The starting design was an antibody Fv modelled against a DUF3293 domain-containing protein from Burkholderiales. It sat over the end of a target helix and the loop that follows.

Target sequence: MNVLPPALLRAYEETEYHVGGDTPLVLRIGQHSAALKALHQRYAVACSAVLTAANPHSQLHDPASNALRQRGLAHDIAALGLPCVDARGQHPANGWPAEASFWVPGIDIQMARQLGMRWEQNAFVFCGADAVARLVLPGCGKPGSKA

Starting design: VH: QVQLVQSGAEVKKPGSSVKVSCKASGYTFTRFSMHWVRQAPGQGLEWIGYIYPSPGITEYNQKFKDKATITADESTNTAYMELSSLRSEDTAVYYCARHERFRLYWGQGTLVTVSS VL: DIQMTQSPSTLSASVGDRVTITCSASSSVFLLHWYQQKPGKAPKLLIYTASNLQSGVPARFSGSGSGTEFTLTISSLQPDDFATYYCHQVNNGLWTFGQGTKVEVK

Computed backbone of the complex, before any changes:
Amino acid sequence: MNVLPPALLRAYEETEYHVGGDTPLVLRIGQHSAALKALHQRYAVACSAVLTAANPHSQLHDPASNALRQRGLAHDIAALGLPCVDARGQHPANGWPAEASFWVPGIDIQMARQLGMRWEQNAFVFCGADAVARLVLPGCGKPGSKA
Amino acid sequence: QVQLVQSGAEVKKPGSSVKVSCKASGYTFTRFSMHWVRQAPGQGLEWIGYIYPSPGITEYNQKFKDKATITADESTNTAYMELSSLRSEDTAVYYCARHERFRLYWGQGTLVTVSS
Amino acid sequence: DIQMTQSPSTLSASVGDRVTITCSASSSVFLLHWYQQKPGKAPKLLIYTASNLQSGVPARFSGSGSGTEFTLTISSLQPDDFATYYCHQVNNGLWTFGQGTKVEVK
Repeated sequence: MNVLPPALLRAYEETEYHVGGDTPLVLRIGQHSAALKALHQRYAVACSAVLTAANPHSQLHDPASNALRQRGLAHDIAALGLPCVDARGQHPANGWPAEASFWVPGIDIQMARQLGMRWEQNAFVFCGADAVARLVLPGCGKPGSKA
Repeated sequence: QVQLVQSGAEVKKPGSSVKVSCKASGYTFTRFSMHWVRQAPGQGLEWIGYIYPSPGITEYNQKFKDKATITADESTNTAYMELSSLRSEDTAVYYCARHERFRLYWGQGTLVTVSS
Repeated sequence: DIQMTQSPSTLSASVGDRVTITCSASSSVFLLHWYQQKPGKAPKLLIYTASNLQSGVPARFSGSGSGTEFTLTISSLQPDDFATYYCHQVNNGLWTFGQGTKVEVK
């Protein structure tokens, strides 16, 4: 899938990404987060991602199926030796159920893309050193496919 | 630095149970996974399972899901693995291990010997 | 449910030899790591995600492969490299170690 429907892309861009843990925060696409910058410093990392395995291809699945998929994603994160912090994606208005996610400090964008593709996700959130949350489409037009 | 200290060696009879502890220091215990791996005498490594103490996720190798129970106590930074219905085939060194940003920290191992 | 088979199980080699160890999986593997273990010691990570050298590991170690076939290479064996080597895979929420390859003095 090279391009998402505009309405779906807009829904992702409007979604609030709630990071839990001891210092809860909300990420919004395109916005700097001082709280995220502080979390990056606490974890001694320059980047992070919000990832999910739930609702592959942006299609709703039952809670049991999503829970099994989320456990698989957590296992992949554990195998990388990275932290795993509860998160969720919640659109403020459109009635889509909250989507269980993980905030993963220290994951680089290439591995985050691989997990996004592995778990059949249309999009994930990546946060670089500038502490700005950005939407990434793992299978679409990715620059830096290593030559 | 990260240290993982395991409980001492155990000698057990078949049919009994054992609980091995792994106390962690030097890192944020609750956010990283803690793994359990065993090695029988002269044999290879077998992964048993892991726990993320927070967000409270566990997974087990299917071989061990009715044998092992992995828990954690966040207040003491200690992970536990309990083995039930011990058999002689469960004689092994049991390791806890922390994987942190591609650095591997192992406990010293706990020998569990099951003999009659 | 994924089976990992290492080859060879035992390898006799001399200092200076190029050593190659393979790991084959019964189905496609997402992540593969290589560990070194010496008697009475906990395993030590050498290579993560098939080809990335762990910090502090000598450059004579390298890894390659994807899918179901993976290779650990020691370009010029040193006395410190006589040990047992394990591959470790992750797929579908399951971790599996290979049975190990013991590298012995010839």

Binder residues carry H: or L: for the heavy or light chain, and unprefixed residues belong to the target. Numbering is sequential along each chain. All structures here, and all gains, losses and ties, were estimated by computation and not measured.

The heavy chain covered the target helix around A74 to L80, the G81 to P83 loop and the strand at C84, making several hydrogen bonds to the backbone. The light chain lay against A79 and L80 and reached L115 and R118 on a second helix.

The first variant was H:S33D/H:Y50K/L:G93L/L:L94S. In CDR-H2, H:Y50 had rested against target H75 and A78. H:S33 had grazed A78, L:G93 had grazed H75, and L:L94 had no consistent contact. The combination was predicted to weaken binding greatly, and the starting design remained the running best. The variant could not be placed reliably. Two new charges beside the nonpolar A78 may have been costly, though the changes could not be judged separately.

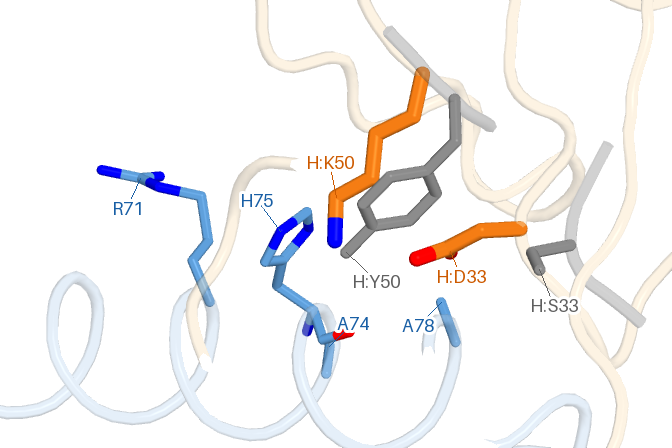
H:Y50K and H:S33D laid onto the starting pose near target H75 and A78, with old side chains gray, new ones orange and target residues blue. Only one of the repeated predictions is pictured each time, with dashes for its possible hydrogen bonds; the discussion ignores those that don't recur across predictions.

H:R31T/H:R101L replaced two arginines. H:R31 in CDR-H1 had made a backbone-to-backbone hydrogen bond with target C84. H:R101 in CDR-H3 had made one with G81 and also bonded to the backbone of Y43. This pair was expected to hurt badly, and no dependable pose emerged. Leucine cannot donate side-chain hydrogen bonds as arginine does, which may account for part of the loss.

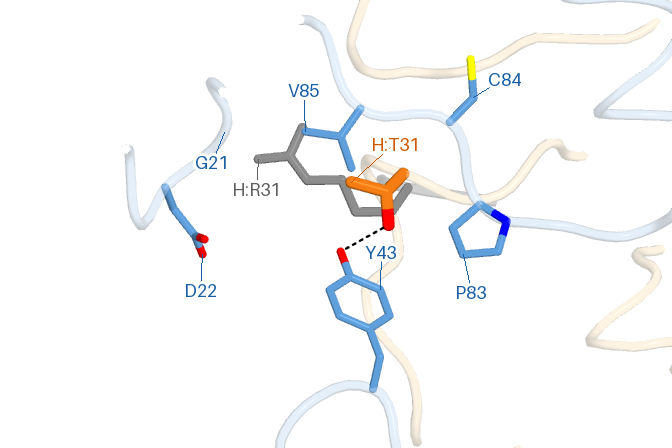
H:R31T beside target Y43, P83 and C84.

H:Y52N was tried alone. The CDR-H2 tyrosine had lain against target A78 and C84 and hydrogen-bonded to the backbone of A78 and L82. A large drop in binding was predicted, with the pose left uncertain. Asparagine probably lacked the reach and surface to take over those contacts in the starting design.

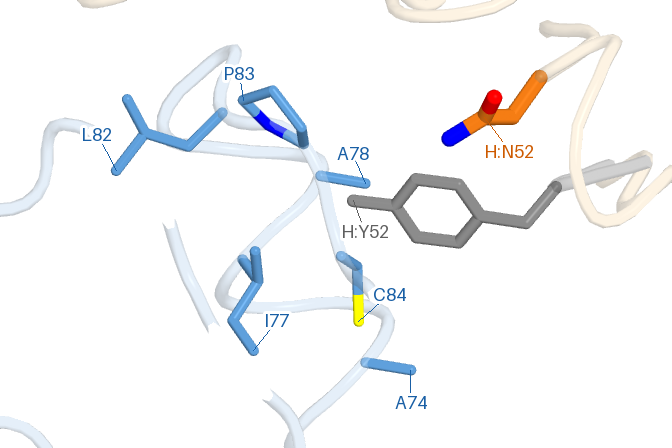
H:Y52N near target A78, L82 and C84.

In L:F30V/L:G93A, the CDR-L1 phenylalanine had touched target D76, L115 and R118, while the CDR-L3 glycine had only skimmed H75. The variant was expected to hurt, and its position on the target was unresolved. Valine may have been too short to span the two helices, or alanine may have restricted the loop.

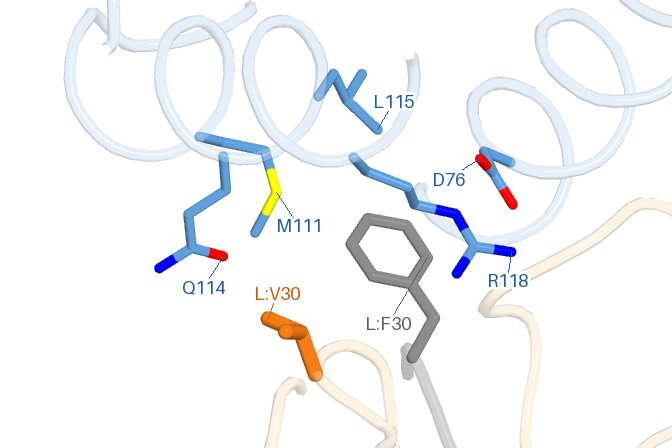
L:F30V laid onto the starting pose near target D76, L115 and R118.

H:E59L/H:H99K/H:R101D/L:L94R altered the charge at each of its positions. H:E59 had formed a salt bridge with target R71, H:H99 had covered A79, L80 and G81, and H:R101 had bonded to the Y43 and G81 backbone. L:L94 had been free of steady contact. Predicted binding fell sharply, and no credible pose was found. Leucine cannot keep the salt bridge, and aspartate is a poor partner for backbone carbonyls, so either could have contributed.

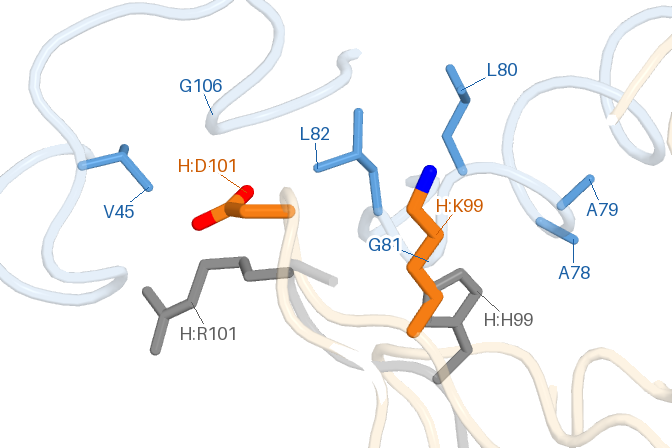
H:R101D and H:H99K around target A79, L80, G81 and L82.

H:R101E/L:L31Q/L:G93A/L:L94Y again replaced the arginine bonded to target Y43 and G81, along with L:L31, which had leaned on A79 and L80. Of the CDR-L3 pair, only L:G93 had touched the target, lightly at H75. These changes were predicted to weaken binding severely and gave no reliable placement. Charge reversal at the loop and a polar amide on the nonpolar helix end were both plausible causes.

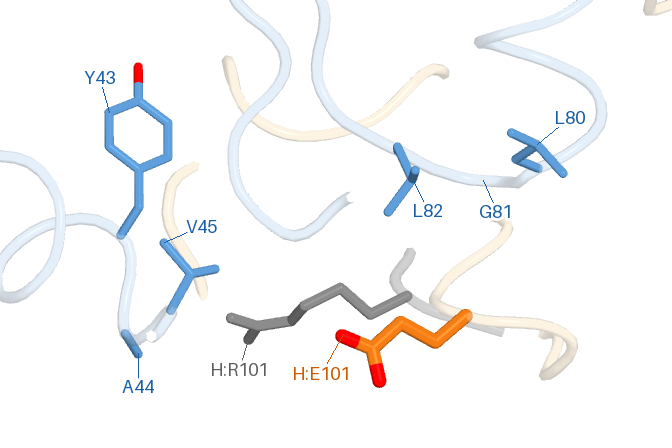
H:R101E near target Y43, G81 and L82.

H:P55I/H:F102S changed a CDR-H2 proline that had met target D86 and a CDR-H3 phenylalanine that had covered L80. Together they were expected to hurt. The pose was uncertain, but serine would offer L80 little of the ring's hydrophobic surface.

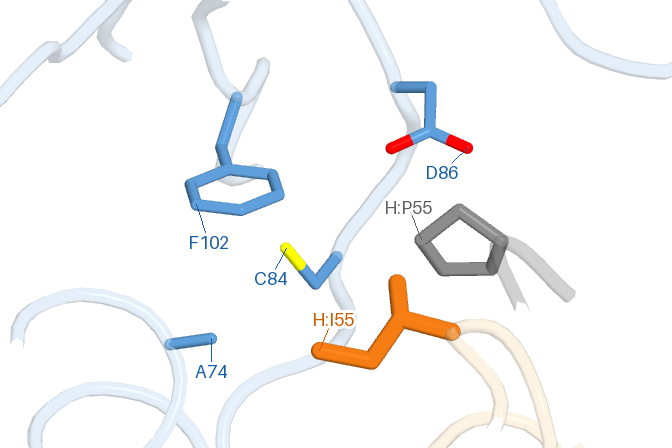
H:P55I near target C84, D86 and F102.

H:R31L/H:P55M/H:T58D/H:F102Y revisited those two positions, which had touched target D86 and L80. It also changed H:R31, bonded to the C84 backbone, and H:T58, which had brushed R71. This set was predicted to strengthen binding and became the running best. H:Y102 stayed on L80 and added a backbone-to-backbone bond with it, H:M55 lay against target C84 and F102, and H:D58 made a backbone hydrogen bond with R71. H:L31 had no steady contact. H:Y52 lost its bond to A78 and its contact with C84, and H:I57 left target F102. Keeping a ring on L80 while adding a flexible hydrophobic side chain near the strand may have helped, but no single change could be credited.

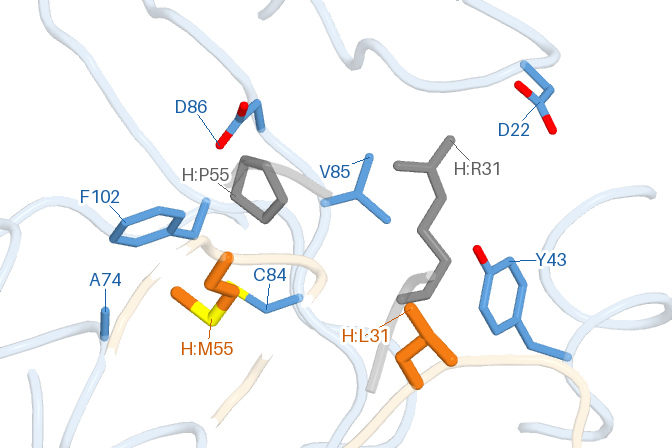
H:R31L and H:P55M near target Y43, C84, D86 and F102.

On that background, L:L94Q changed a CDR-L3 leucine with no regular target contact. It was expected to help a great deal and was carried forward. The glutamine made no regular contact either. Elsewhere, H:H99 gained a bond to the A78 backbone and contact with L80, and H:R101 settled against L82. H:Y50 lost contact with H75, H:M55 with target F102, and L:L31 with L80. The effect seemed indirect, and the contacts did not reveal its cause.

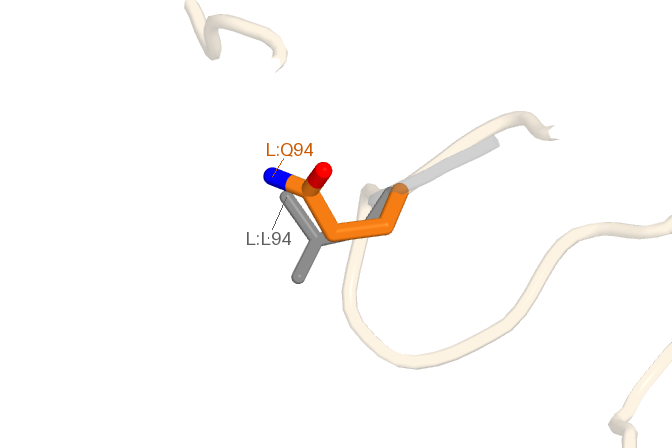
L:L94Q, with no target residue close enough to be drawn.

H:Y102R/L:G93Q replaced the tyrosine that covered and bonded to target L80, plus the glycine at the edge of H75. Binding was predicted to weaken greatly, with no trustworthy pose. A charged group probably suited L80 poorly. However, every variant that replaced L:G93 had fared worse, so the glycine may also have mattered.

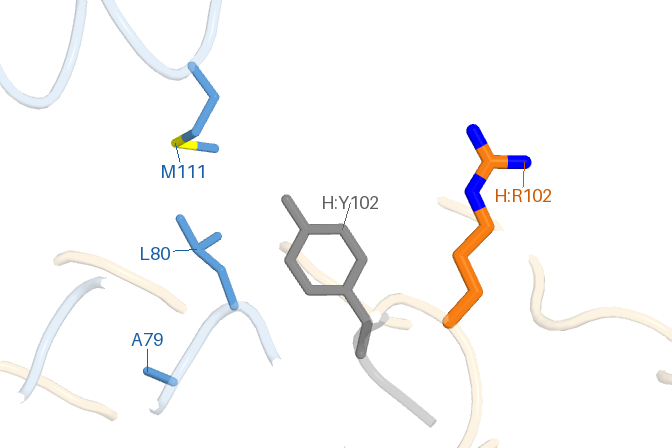
H:Y102R beside target A79, L80 and M111.

H:Y52N returned in H:Y52N/L:W95Y. By then H:Y52 lay against target A78 and bonded only to the L82 backbone, while L:W95 in CDR-L3 just reached A79. The pair was predicted to strengthen binding and became the running best. H:N52 had no lasting contact, and L:Y95 lightly touched A78 and A79. H:Y102 extended to M111, while H:H99 left L80. The contrast with H:Y52N alone suggested that context mattered: the tyrosine had already shed contacts, and H:M55 now covered A78 and C84. L:W95Y could also have supplied the gain.

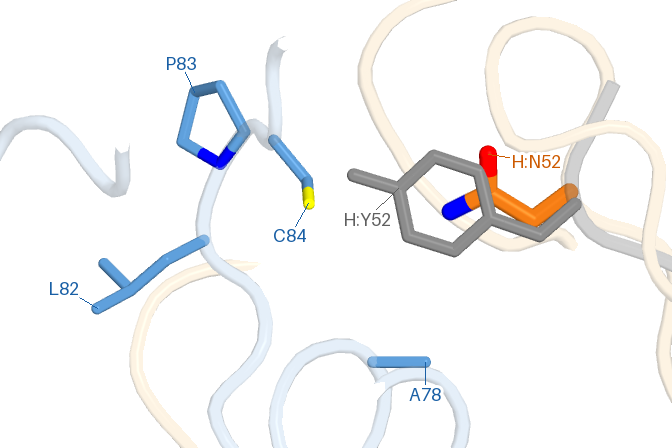
H:Y52N near target A78, L82 and C84.

H:M55I/H:R101I put isoleucine at two sites. The methionine had spanned target A74, A78 and C84, and the arginine had touched L82 and bonded to the G81 and G106 backbone. The variant was expected to hurt. H:I55 retained only C84, and H:I101 only the backbone bond to G81. The shorter, branched side chains apparently lacked the reach of those they replaced.

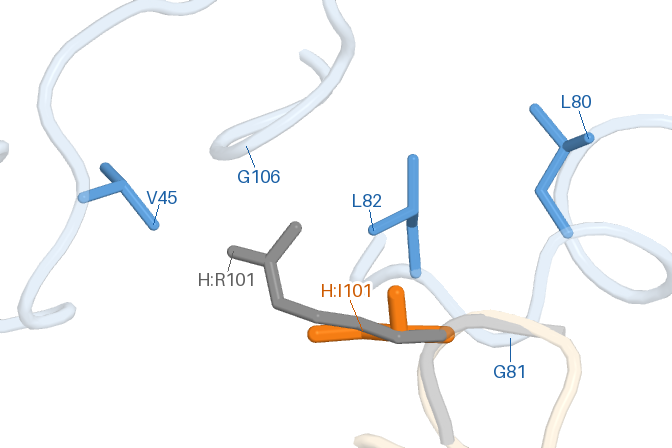
H:R101I near target G81, L82 and G106.

In H:Y50F/H:E59I/H:Y102S/L:T49G, H:Y50 had hydrogen-bonded to target H75 and rested on A78, H:E59 had touched H75, and H:Y102 had engaged L80 and M111. L:T49 in CDR-L2 had no steady contact. The prediction was much weaker binding. H:F50 kept A78 but lost the hydrogen bond, H:I59 still met H75, and neither H:S102 nor L:G49 held a contact. L:L31 and L:Y95 gained contact with L80 and A79 respectively, but H:F32 left G81, L:F30 left A79, and H:H99 lost its A78 bond. Removing the ring from L80 and M111 was a likely contributor.

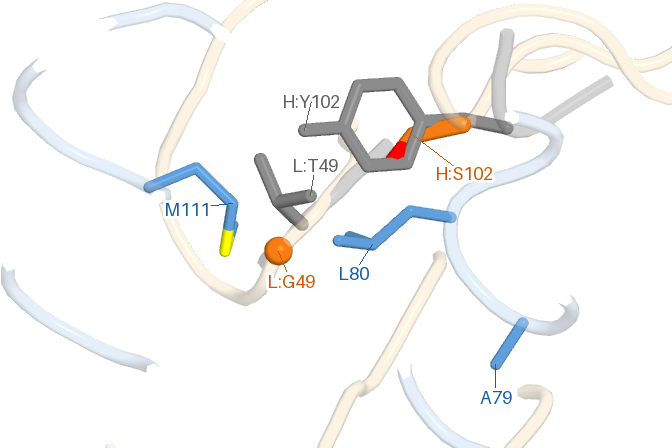
H:Y102S and L:T49G, with target A79, L80 and M111.

H:Y50H changed only the tyrosine that bonded to target H75 and lay on A78. It was predicted to leave binding about the same and was not kept. The histidine merely grazed A78, H:E59 picked up a hydrogen bond to H75, and L:N92 lost one to R118. The tyrosine's bond therefore seemed replaceable, perhaps because its neighbour compensated.

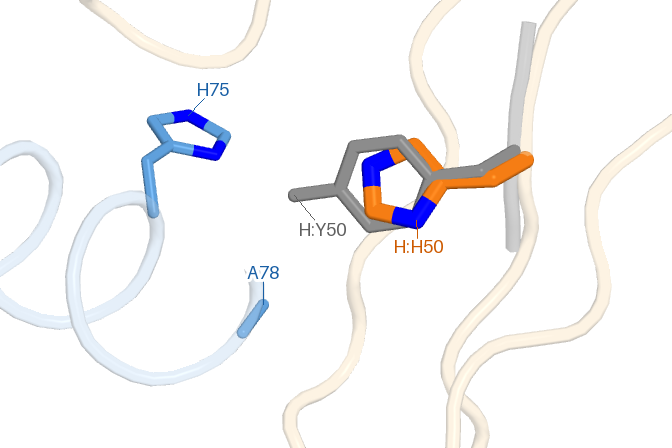
H:Y50H beside target H75 and A78.

H:R101I/L:F30S changed the arginine at target G81, L82 and G106 and a phenylalanine that now touched D76, A79, L80, M111, L115 and R118. It was expected to hurt heavily and could not be positioned with confidence. H:R101I had kept a pose when paired with H:M55I, which pointed to the loss of the phenylalanine as an added cost.

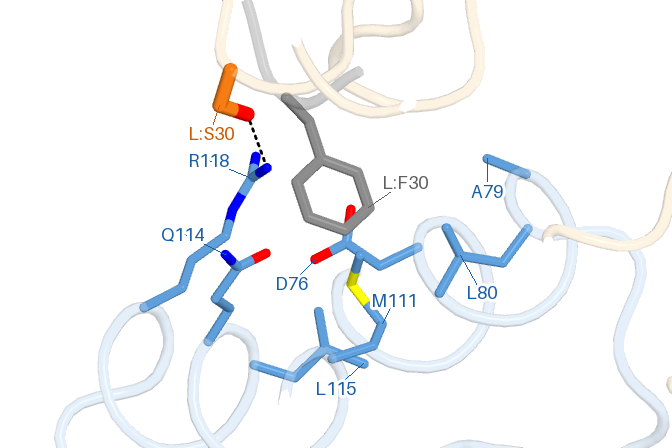
L:F30S among target D76, L80, M111, L115 and R118.

H:Y50S/L:F30V/L:T49S/L:N91S also removed that ring from between the helices. H:Y50 had engaged target H75 and A78, L:N91 had bonded to R118, and L:T49 had no consistent partner. A large loss of binding was predicted, and the pose was unresolved. Shrinking several contact residues at once probably left too little surface against the target.

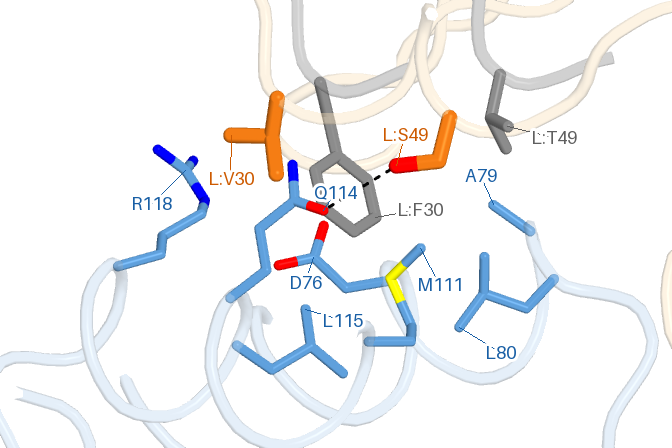
L:F30V and L:T49S, with target L80, M111, L115 and R118.

The best design overall carried H:R31L/H:Y52N/H:P55M/H:T58D/H:F102Y/L:L94Q/L:W95Y. It was predicted to bind much more strongly than the start, with a confidently modelled interface.

Final design: VH: QVQLVQSGAEVKKPGSSVKVSCKASGYTFTLFSMHWVRQAPGQGLEWIGYINPSMGIDEYNQKFKDKATITADESTNTAYMELSSLRSEDTAVYYCARHERYRLYWGQGTLVTVSS VL: DIQMTQSPSTLSASVGDRVTITCSASSSVFLLHWYQQKPGKAPKLLIYTASNLQSGVPARFSGSGSGTEFTLTISSLQPDDFATYYCHQVNNGQYTFGQGTKVEVK

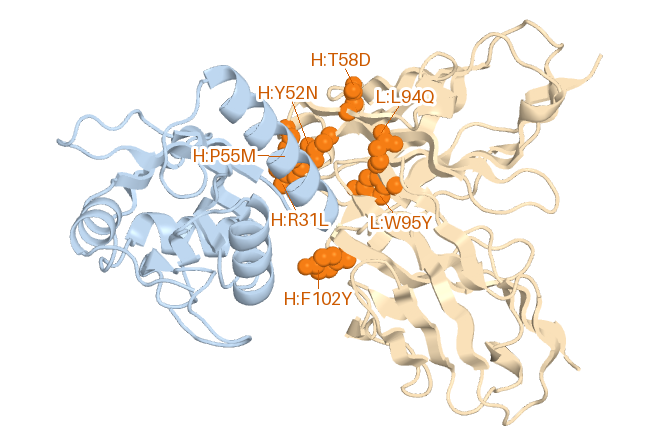
The final complex, with the target pale blue, the binder pale orange and side chains that differ from the start as orange spheres.

Against this target, the predictions favored aromatic rings over the largely nonpolar patch at L80, M111 and L115, supplied by L:F30 and H:Y102. At the helix end and loop, they favored hydrogen bonds to the target backbone, from H:H99 to A78, H:Y102 to L80, and the long H:R101 to G81 and G106. The best design also had a flexible methionine at H:55 across A74, A78 and C84, and asparagines at L:91 and L:92 bonded to R118. Most of these preferences were inferred from combined changes. Single changes showed that H:50 tolerated histidine and that glutamine was much preferred to leucine at L:94, despite its lack of contact.

The predictions disfavored variants with small side chains at L:30, serine or arginine at H:102, acidic or aliphatic residues at H:101, or a replacement for L:G93. H:Y52N was costly on the starting design and acceptable only alongside other changes.